# Designing a minibinder against a Bacillota group-specific protein

The surface this binder covers on its target, a group-specific protein from Bacillota, is built from helices and the loops beside them, and mixes charged side chains with hydrophobic patches. The binder is a 64-residue minibinder with two helices and a C-terminal tail. Each complex described here is a computed model, so every binding outcome is a prediction rather than a measurement.

Target sequence: MKFYIGSGMKNSRLVQYYAGILKKNGWQQTYDWTVHVNQEVSARDICGYAEAEKQGIADSDAVILLLPAGRGSHVELGMALAWNKKIYLCTSNREDFSIENTVAFYELPQVVRLTGTADENLKRIMEG

Starting binder: MSRRERNRATLRALRRILDAAFAALEASDFDEEAQRRLWNALLEAEQVVNRAFEENGDDAYYWR

Predicted structure:
Amino acid sequence: MKFYIGSGMKNSRLVQYYAGILKKNGWQQTYDWTVHVNQEVSARDICGYAEAEKQGIADSDAVILLLPAGRGSHVELGMALAWNKKIYLCTSNREDFSIENTVAFYELPQVVRLTGTADENLKRIMEG
Amino acid sequence: MSRRERNRATLRALRRILDAAFAALEASDFDEEAQRRLWNALLEAEQVVNRAFEENGDDAYYWR
């Protein structure tokens, strides 16, 4: 099973935790953007990162998005939706899916919304 | 200094403390189960801090 994980830059440790557990269970990460966190980046670098992230999503079987997430992760949600990927949208805060906070695209049937701990969500993801 | 600016300063300090806690745990001799439990507790704390940044105007998503 090939996967891509998106989130905000401040969540890089949580992303690495998810990826580590999935890799221990035989899953393959298509692209690891967390290796670039805390590096100074030029405008040229950013374009290269975007190309790699886009390709990582295209190559994946599943796209995992960890909330809270930024504008870039919402673009990734859009690509995953358009390419008919399996989508797991994970949060530790159920209020992210309340009517006051949800995003219409979160509510599409293609999106699996997970509101547990990281370990609970990972178990659900690995079960299919 | 505004309330949001004061809160962001506190949140940056809390992230520095978390960075140190993660480093200390990584260097520890705890067994795998204890390591995982402590690591997960720190991850939960970091998620709360990161969400508080959302509420106080710090944009964690500059190029992502």
């Amino acid at each position: 099973m090939k996967f891509y994980i998106g989130s905000g830059m401040k969540n890089s440790r949580l992303v690495q935790y998810y990826a580590g557990i999935l890799k221990k269970n035989g899953w393959q990460q298509t692209y690891d953007w967390t290796v670039h966190v805390n590096q100074e980046v030029s405008a040229r670098d950013i374009c290269g990162y975007a190309e790699a992230e886009k390709q990582g999503i295209a190559d994946s079987d599943a796209v995992i998005l960890l909330l809270p997430a930024g504008r870039g992760s919402h673009v990734e949600l859009g690509m995953a939706l358009a390419w008919n990927k399996k989508i797991y949208l994970c949060t530790s805060n159920r209020e992210d899916f309340s009517i006051e906070n949800t995003v219409a695209f979160y509510e599409l049937p293609q999106v699996v919304r997970l509101t547990g701990t990281a370990d609970e969500n990972l178990k659900r993801i690995m079960e299919g | 200094m505004s309330r949001r600016e004061r809160n962001r300063a506190t949140l940056r300090a809390l992230r520095r403390i978390l960075d140190a806690a993660f480093a200390a745990l990584e260097a520890s001799d705890f067994d795998e189960e204890a390591q995982r439990r402590l690591w997960n507790a720190l991850l939960e704390a970091e998620q709360v801090v990161n969400r508080a940044f959302e509420e106080n105007g710090d944009d964690a998503y500059y190029w992502r």

The binder's helices lie against target K10, R13, L14 and Y17, with helix 2 also reaching P68 and D96. Its tail extends to target M9, W33, E53 and E76.

All changes are in the binder. Each mutant is made from and compared with the reference, the best design so far, and replaces it only by scoring above it.

## 1. N50Q

What happens when this helix 2 asparagine is lengthened to glutamine? Predicted affinity falls. N50 packs against target K10 and hydrogen-bonds to the K10 backbone and to target N11, whereas the mutant cannot be placed reliably. The extra methylene may push the amide out of register with those partners.

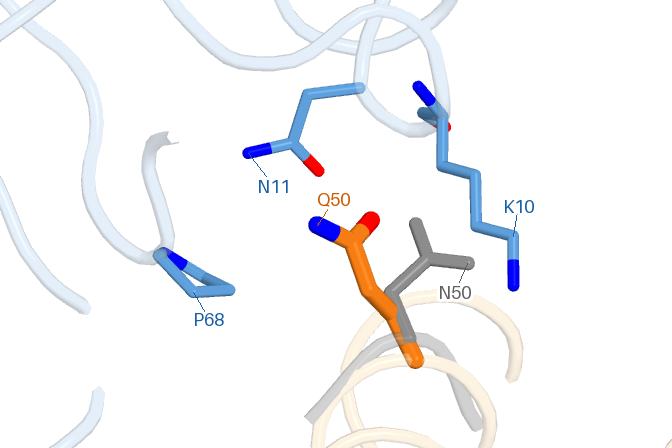
N50Q beside target K10, N11 and P68, with the old side chain gray, the new one orange and target residues blue. Dashes in these pictures mark polar contacts in a single prediction; a bond that most other predictions lack is treated as absent in the text.

## 2. F53R

How does arginine compare with phenylalanine one turn further along? The mutant scores below the reference. F53 rests against target K10, and with arginine the binding position becomes uncertain. A ring can cover the hydrocarbon stem of a lysine, while another positive charge probably repels its tip.

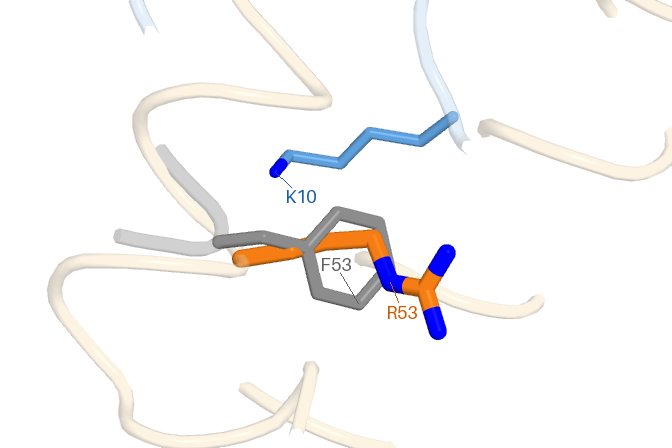
F53R with target K10.

## 3. R51V

What does a small hydrophobic residue do at position 51 of helix 2? Predicted affinity holds about steady. R51 packs against target P68 and N93, hydrogen-bonds to T91 and forms a salt bridge with D96. Valine keeps only the N93 contact, but binder E54 gains a salt bridge to target K10, which may compensate.

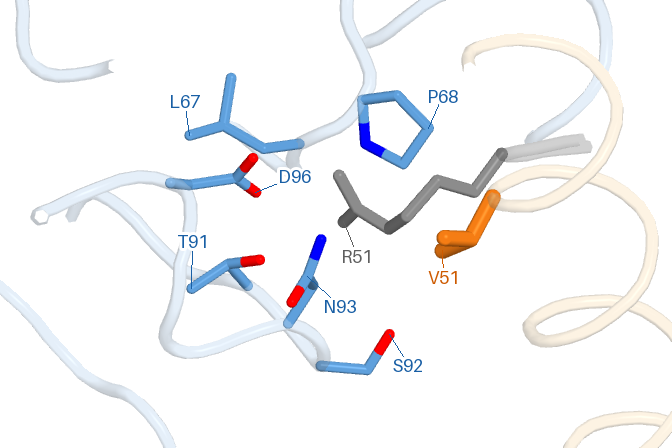
R51V among target L67, P68, T91, S92, N93 and D96.

## 4. Y61A

What follows from removing this tail ring? The mutant scores level with the reference. Y61 only grazes target M9 and R71, so there seems little to lose. Alanine makes no lasting contact, and binder W63 picks up packing against target W33.

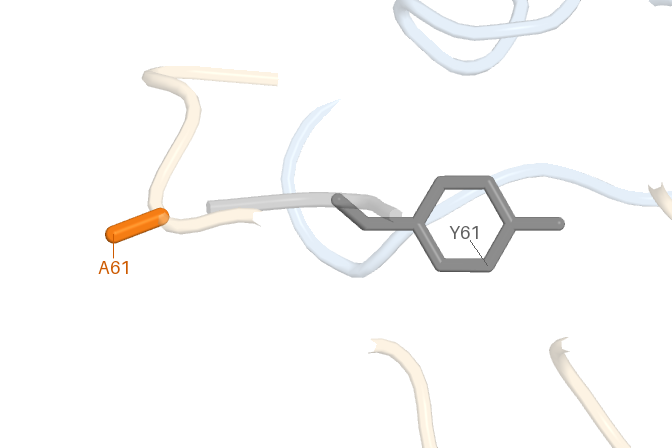
Y61A, with the old binder laid onto the new pose and no target residue near enough to draw.

## 5. N50D

How does aspartate fare at position 50? It is predicted to destabilize the complex, and no dependable binding arrangement emerges. Aspartate matches asparagine in size but lacks its hydrogen-bond donor, which the contacts with target K10 and N11 may need. Together with N50Q, this suggests that both length and amide chemistry matter.

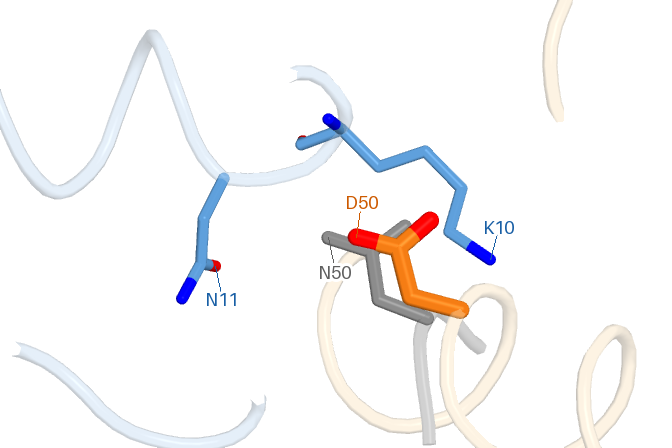
N50D with target K10 and N11.

## 6. E46Q

What is the effect of neutralizing this helix 2 glutamate? Predicted affinity falls sharply. E46 forms a salt bridge with target R13, and the mutant has no well-defined position on the target. Since glutamine has nearly the same shape, the charge is probably what counts.

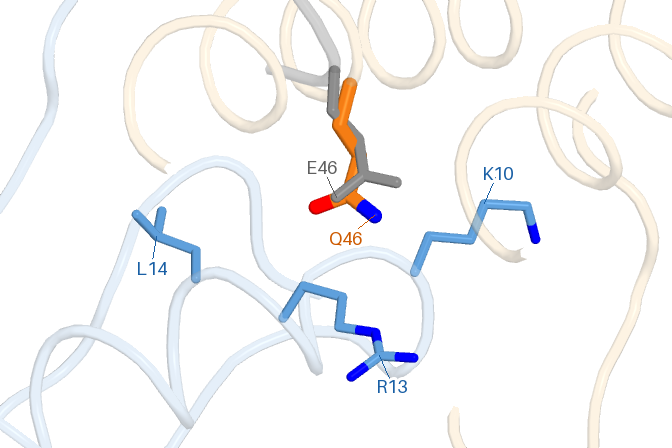
E46Q near target K10, R13 and L14.

## 7. S2T

What does an extra methyl group do at the N-terminus? The score is essentially unchanged, which fits a position where neither residue stays in touch with the target. Far along the chain, binder Y62 gains a hydrogen bond to target K10 without evident benefit.

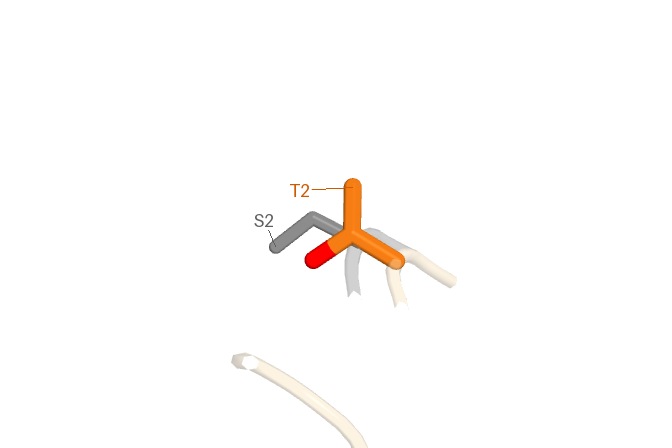
S2T, with no target residue close enough to draw.

## 8. R36W+F53A+D59W

How do two tryptophans and an alanine fare across helix 2 and the tail? Together they score below the reference, and the modelled placement is unreliable. The changes remove the charge that pairs R36 with target D119 and the F53 ring that covers target K10, while adding bulk where D59 has no regular partner. Their separate effects cannot be told apart.

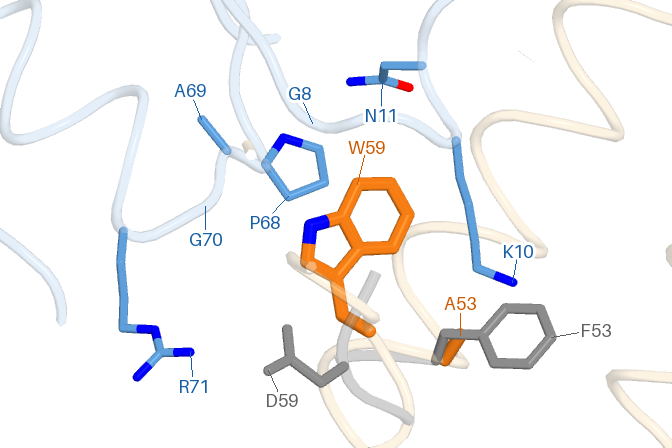
D59W and F53A with target G8, K10, N11, P68, A69, G70 and R71.

## 9. E46K

What happens when the charge at position 46 is reversed? The mutant scores far below the reference and has no trustworthy binding position. Lysine puts a positive charge where glutamate pairs with target R13. Repulsion is plausible, though E46Q suggests that losing the acid is damaging enough.

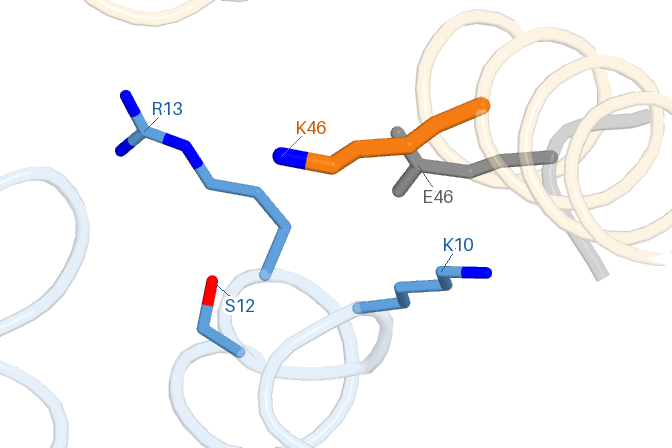
E46K near target K10, S12 and R13.

## 10. D19S+E54I+Y62D

What comes of changing both helices and the tail at once? Predicted affinity rises, and this mutant becomes the reference. In helix 1, S19 hydrogen-bonds to target R13 in place of the D19 salt bridge. In helix 2, I54 packs against target P68 as E54 does, but offers the proline ring a more hydrophobic partner. In the tail, Y62 merely brushes target R71, whereas D62 packs against target M9 and hydrogen-bonds to its backbone. Better packing or a better-anchored tail could explain the gain, but no change is tested alone.

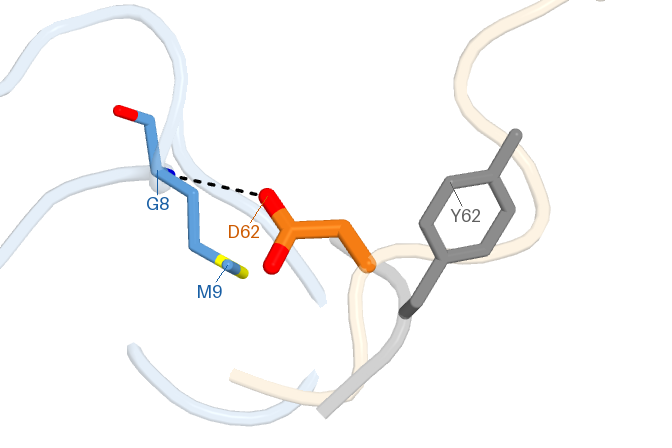
Y62D with target G8 and M9.

## 11. R64Q

How does glutamine compare with the C-terminal arginine? Predicted affinity hardly moves. Glutamine gives up salt bridges to target E53 and E76 and a hydrogen bond to the target S7 backbone. It keeps the packing against target M9 and W33 and the main-chain bond to G72, and it hydrogen-bonds to E53. Binder D62 also settles against target G8. Packing and polar contact appear sufficient here without the charge.

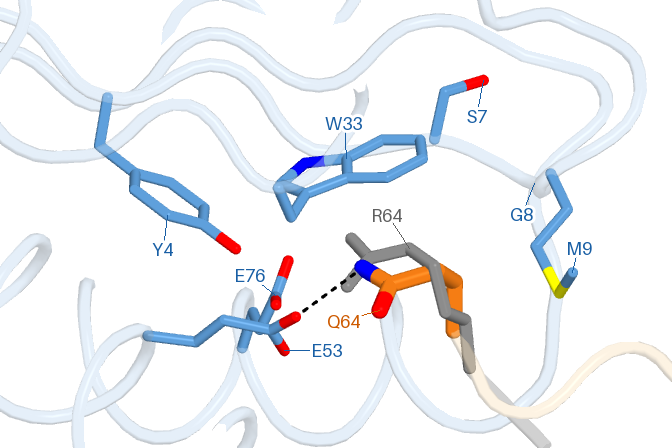
R64Q among target Y4, S7, G8, M9, W33, E53 and E76.

## 12. R15H+N40F+R51S

How does this combination across the two helices fare? It is predicted to destabilize the complex greatly, leaving the binder's placement in doubt. In the reference, R15 lies against target K10 and close to the like-charged R13. N40 hydrogen-bonds to target Y17 and D119, which phenylalanine's side chain cannot do, and R51 reaches target D96, probably too far for serine. Any of the changes could contribute.

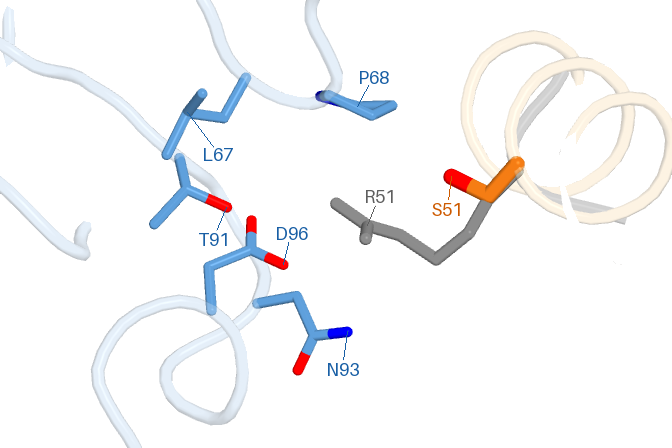
R51S, laid onto the earlier design's pose, with target L67, P68, T91, N93 and D96.

## 13. R51K

What does lysine do in place of arginine at position 51? It scores below the reference. The salt bridge to target D96 survives, but packing against target P68 and N93 disappears, so charge alone seems insufficient. Valine's earlier tolerance may reflect its retained N93 contact or the different background, which still has binder E54.

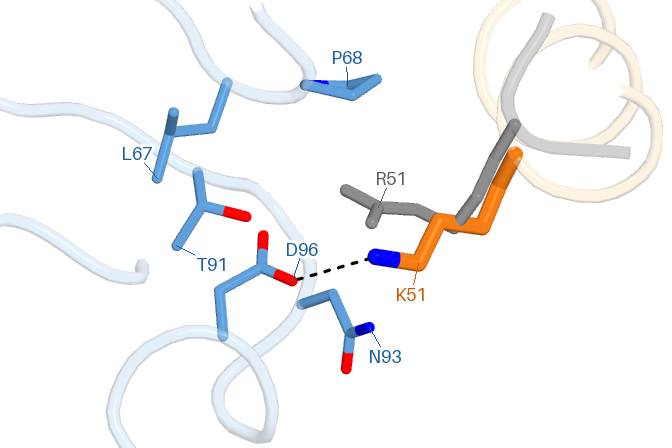
R51K with target L67, P68, T91, N93 and D96.

## 14. N40Y

What is the effect of an aromatic ring at position 40 of helix 2? Predicted affinity falls. Tyrosine packs against target Y17 but loses asparagine's hydrogen bonds to Y17 and target D119. Binder S19, R36 and Q47 also lose their polar links to target R13, D119 and S92, respectively. The bulky ring may shift how the helices sit.

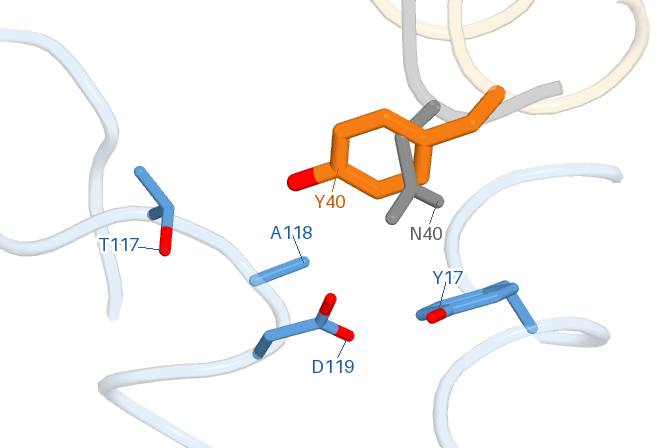
N40Y near target Y17, T117, A118 and D119.

## 15. A60E

What happens when this tail alanine becomes glutamate? The change is predicted to stabilize the complex and is carried into the reference. A60 makes a backbone hydrogen bond to target R71, while E60 instead forms a salt bridge with target K10. That pairing apparently outweighs the loss of binder S19's bond to target R13 and the closer approach of binder R15's positive charge to K10.

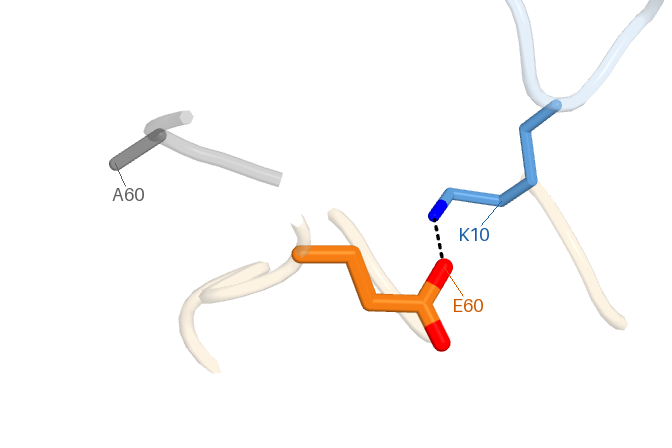
A60E with target K10, the old binder laid onto the new pose.

## 16. R15F

How does phenylalanine fare at position 15 of helix 1? The mutant scores far below the reference. F15 packs against target K10 and removes the like-charge pairing, while binder S19 regains its bond to target R13 and binder N40 packs against target Y17. However, binder D58 loses its salt bridge to K10, and binder W39 its packing against R13. These mixed shifts do not readily explain so large a drop.

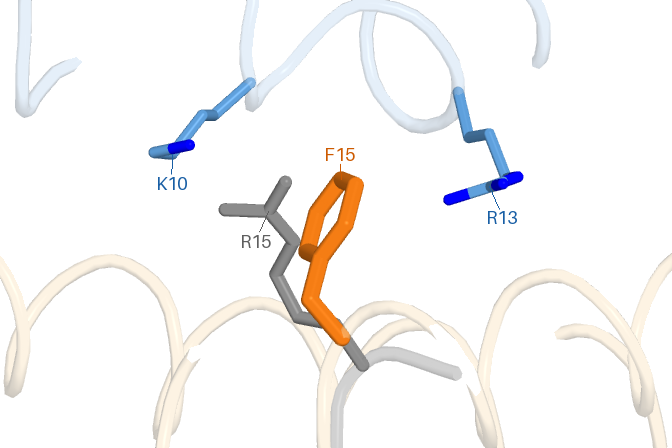
R15F with target K10 and R13.

## 17. R51K with E60 present

How does lysine at position 51 compare in the current background? Predicted affinity falls again. This time lysine keeps the packing against target N93 but loses arginine's contacts with target P68, T91 and D96. Binder R15 is no longer close to target K10's charge, while binder E32 and R36 lose links to target K24 and Y17. Both lysine mutants lose P68, but so does the tolerated valine, so the contacts give no complete explanation.

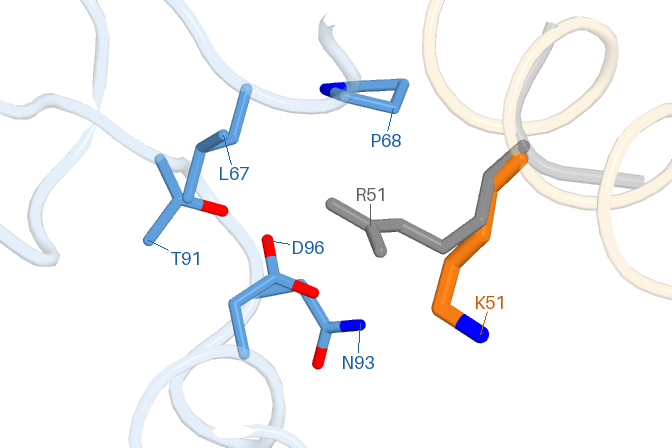
R51K beside target L67, P68, T91, N93 and D96.

## 18. A13E+N40R+Q47T

What results from one change in helix 1 and two in helix 2? The combination is predicted to destabilize the complex. Binder position 13 stays off the interface. R40 keeps a hydrogen bond to target Y17, packs against it and pairs with target D119, but binder R36 loses both those partners and binder E32 loses target K24. T47 only skims target L14 and S92, where Q47 packs and hydrogen-bonds. Competition between the arginines or threonine's short reach could be responsible.

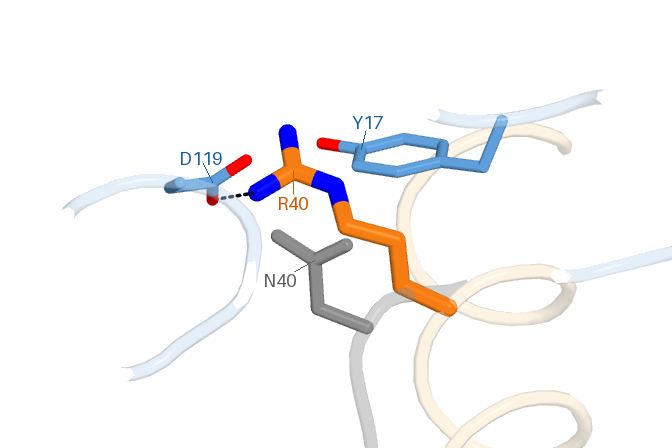
N40R with target Y17 and D119.

## 19. A34E

What does glutamate do at position 34 of helix 2? The mutant scores above the reference and takes its place. Neither residue makes a persistent target contact, though the like-charge approach of binder R15 to target K10 disappears. An effect on the helix or on overall charge is possible, but direct contacts do not explain the gain.

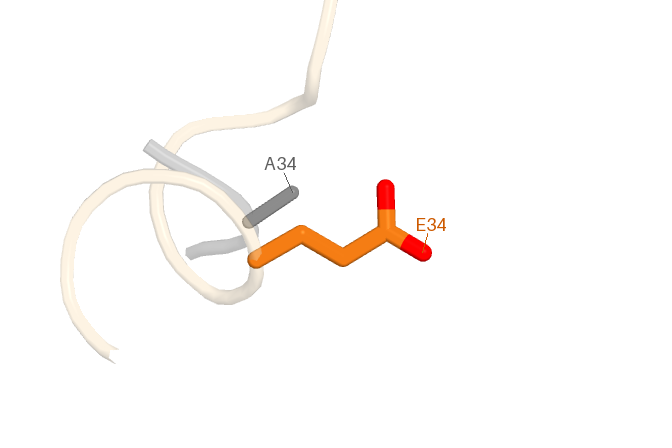
A34E, with no target residue near enough to draw.

## The resulting design

The best design carries D19S+A34E+E54I+A60E+Y62D. It scores far above the starting binder, and its interface is modelled with confidence.

Final binder: MSRRERNRATLRALRRILSAAFAALEASDFDEEEQRRLWNALLEAEQVVNRAFIENGDDEYDWR

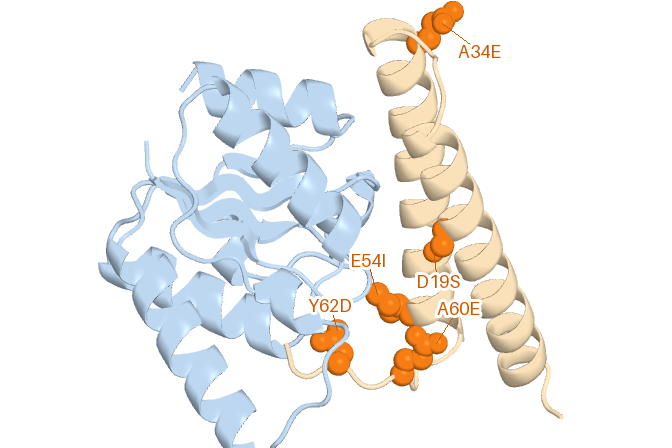
The whole final complex, with the target pale blue, the binder pale orange and side chains that differ from the start as orange spheres.

## What this target wants from a binder

The predictions favor a binder organized around target K10 and R13. Binder position 46 needs an acid facing R13, position 50 suits asparagine for bonding to the K10 backbone and target N11, and position 53 suits a ring against K10. In the tail, binder E60 joins D58 in pairing with that lysine.

Along helix 2, the models favor keeping the small amide of N40 by target Y17 and D119, and R51 by target P68 and D96. Binder F22, L43, Q47 and W63 provide further packing, though none is tested alone. Binder S19, I54 and D62 are supported as a group, and E34 helps without touching the target. Binder positions 2, 61 and 64 tolerate the changes tried.

The predictions argue against neutralizing or reversing binder E46, lengthening or charging N50, and placing arginine at 53, lysine at 51, tyrosine at 40 or phenylalanine at 15.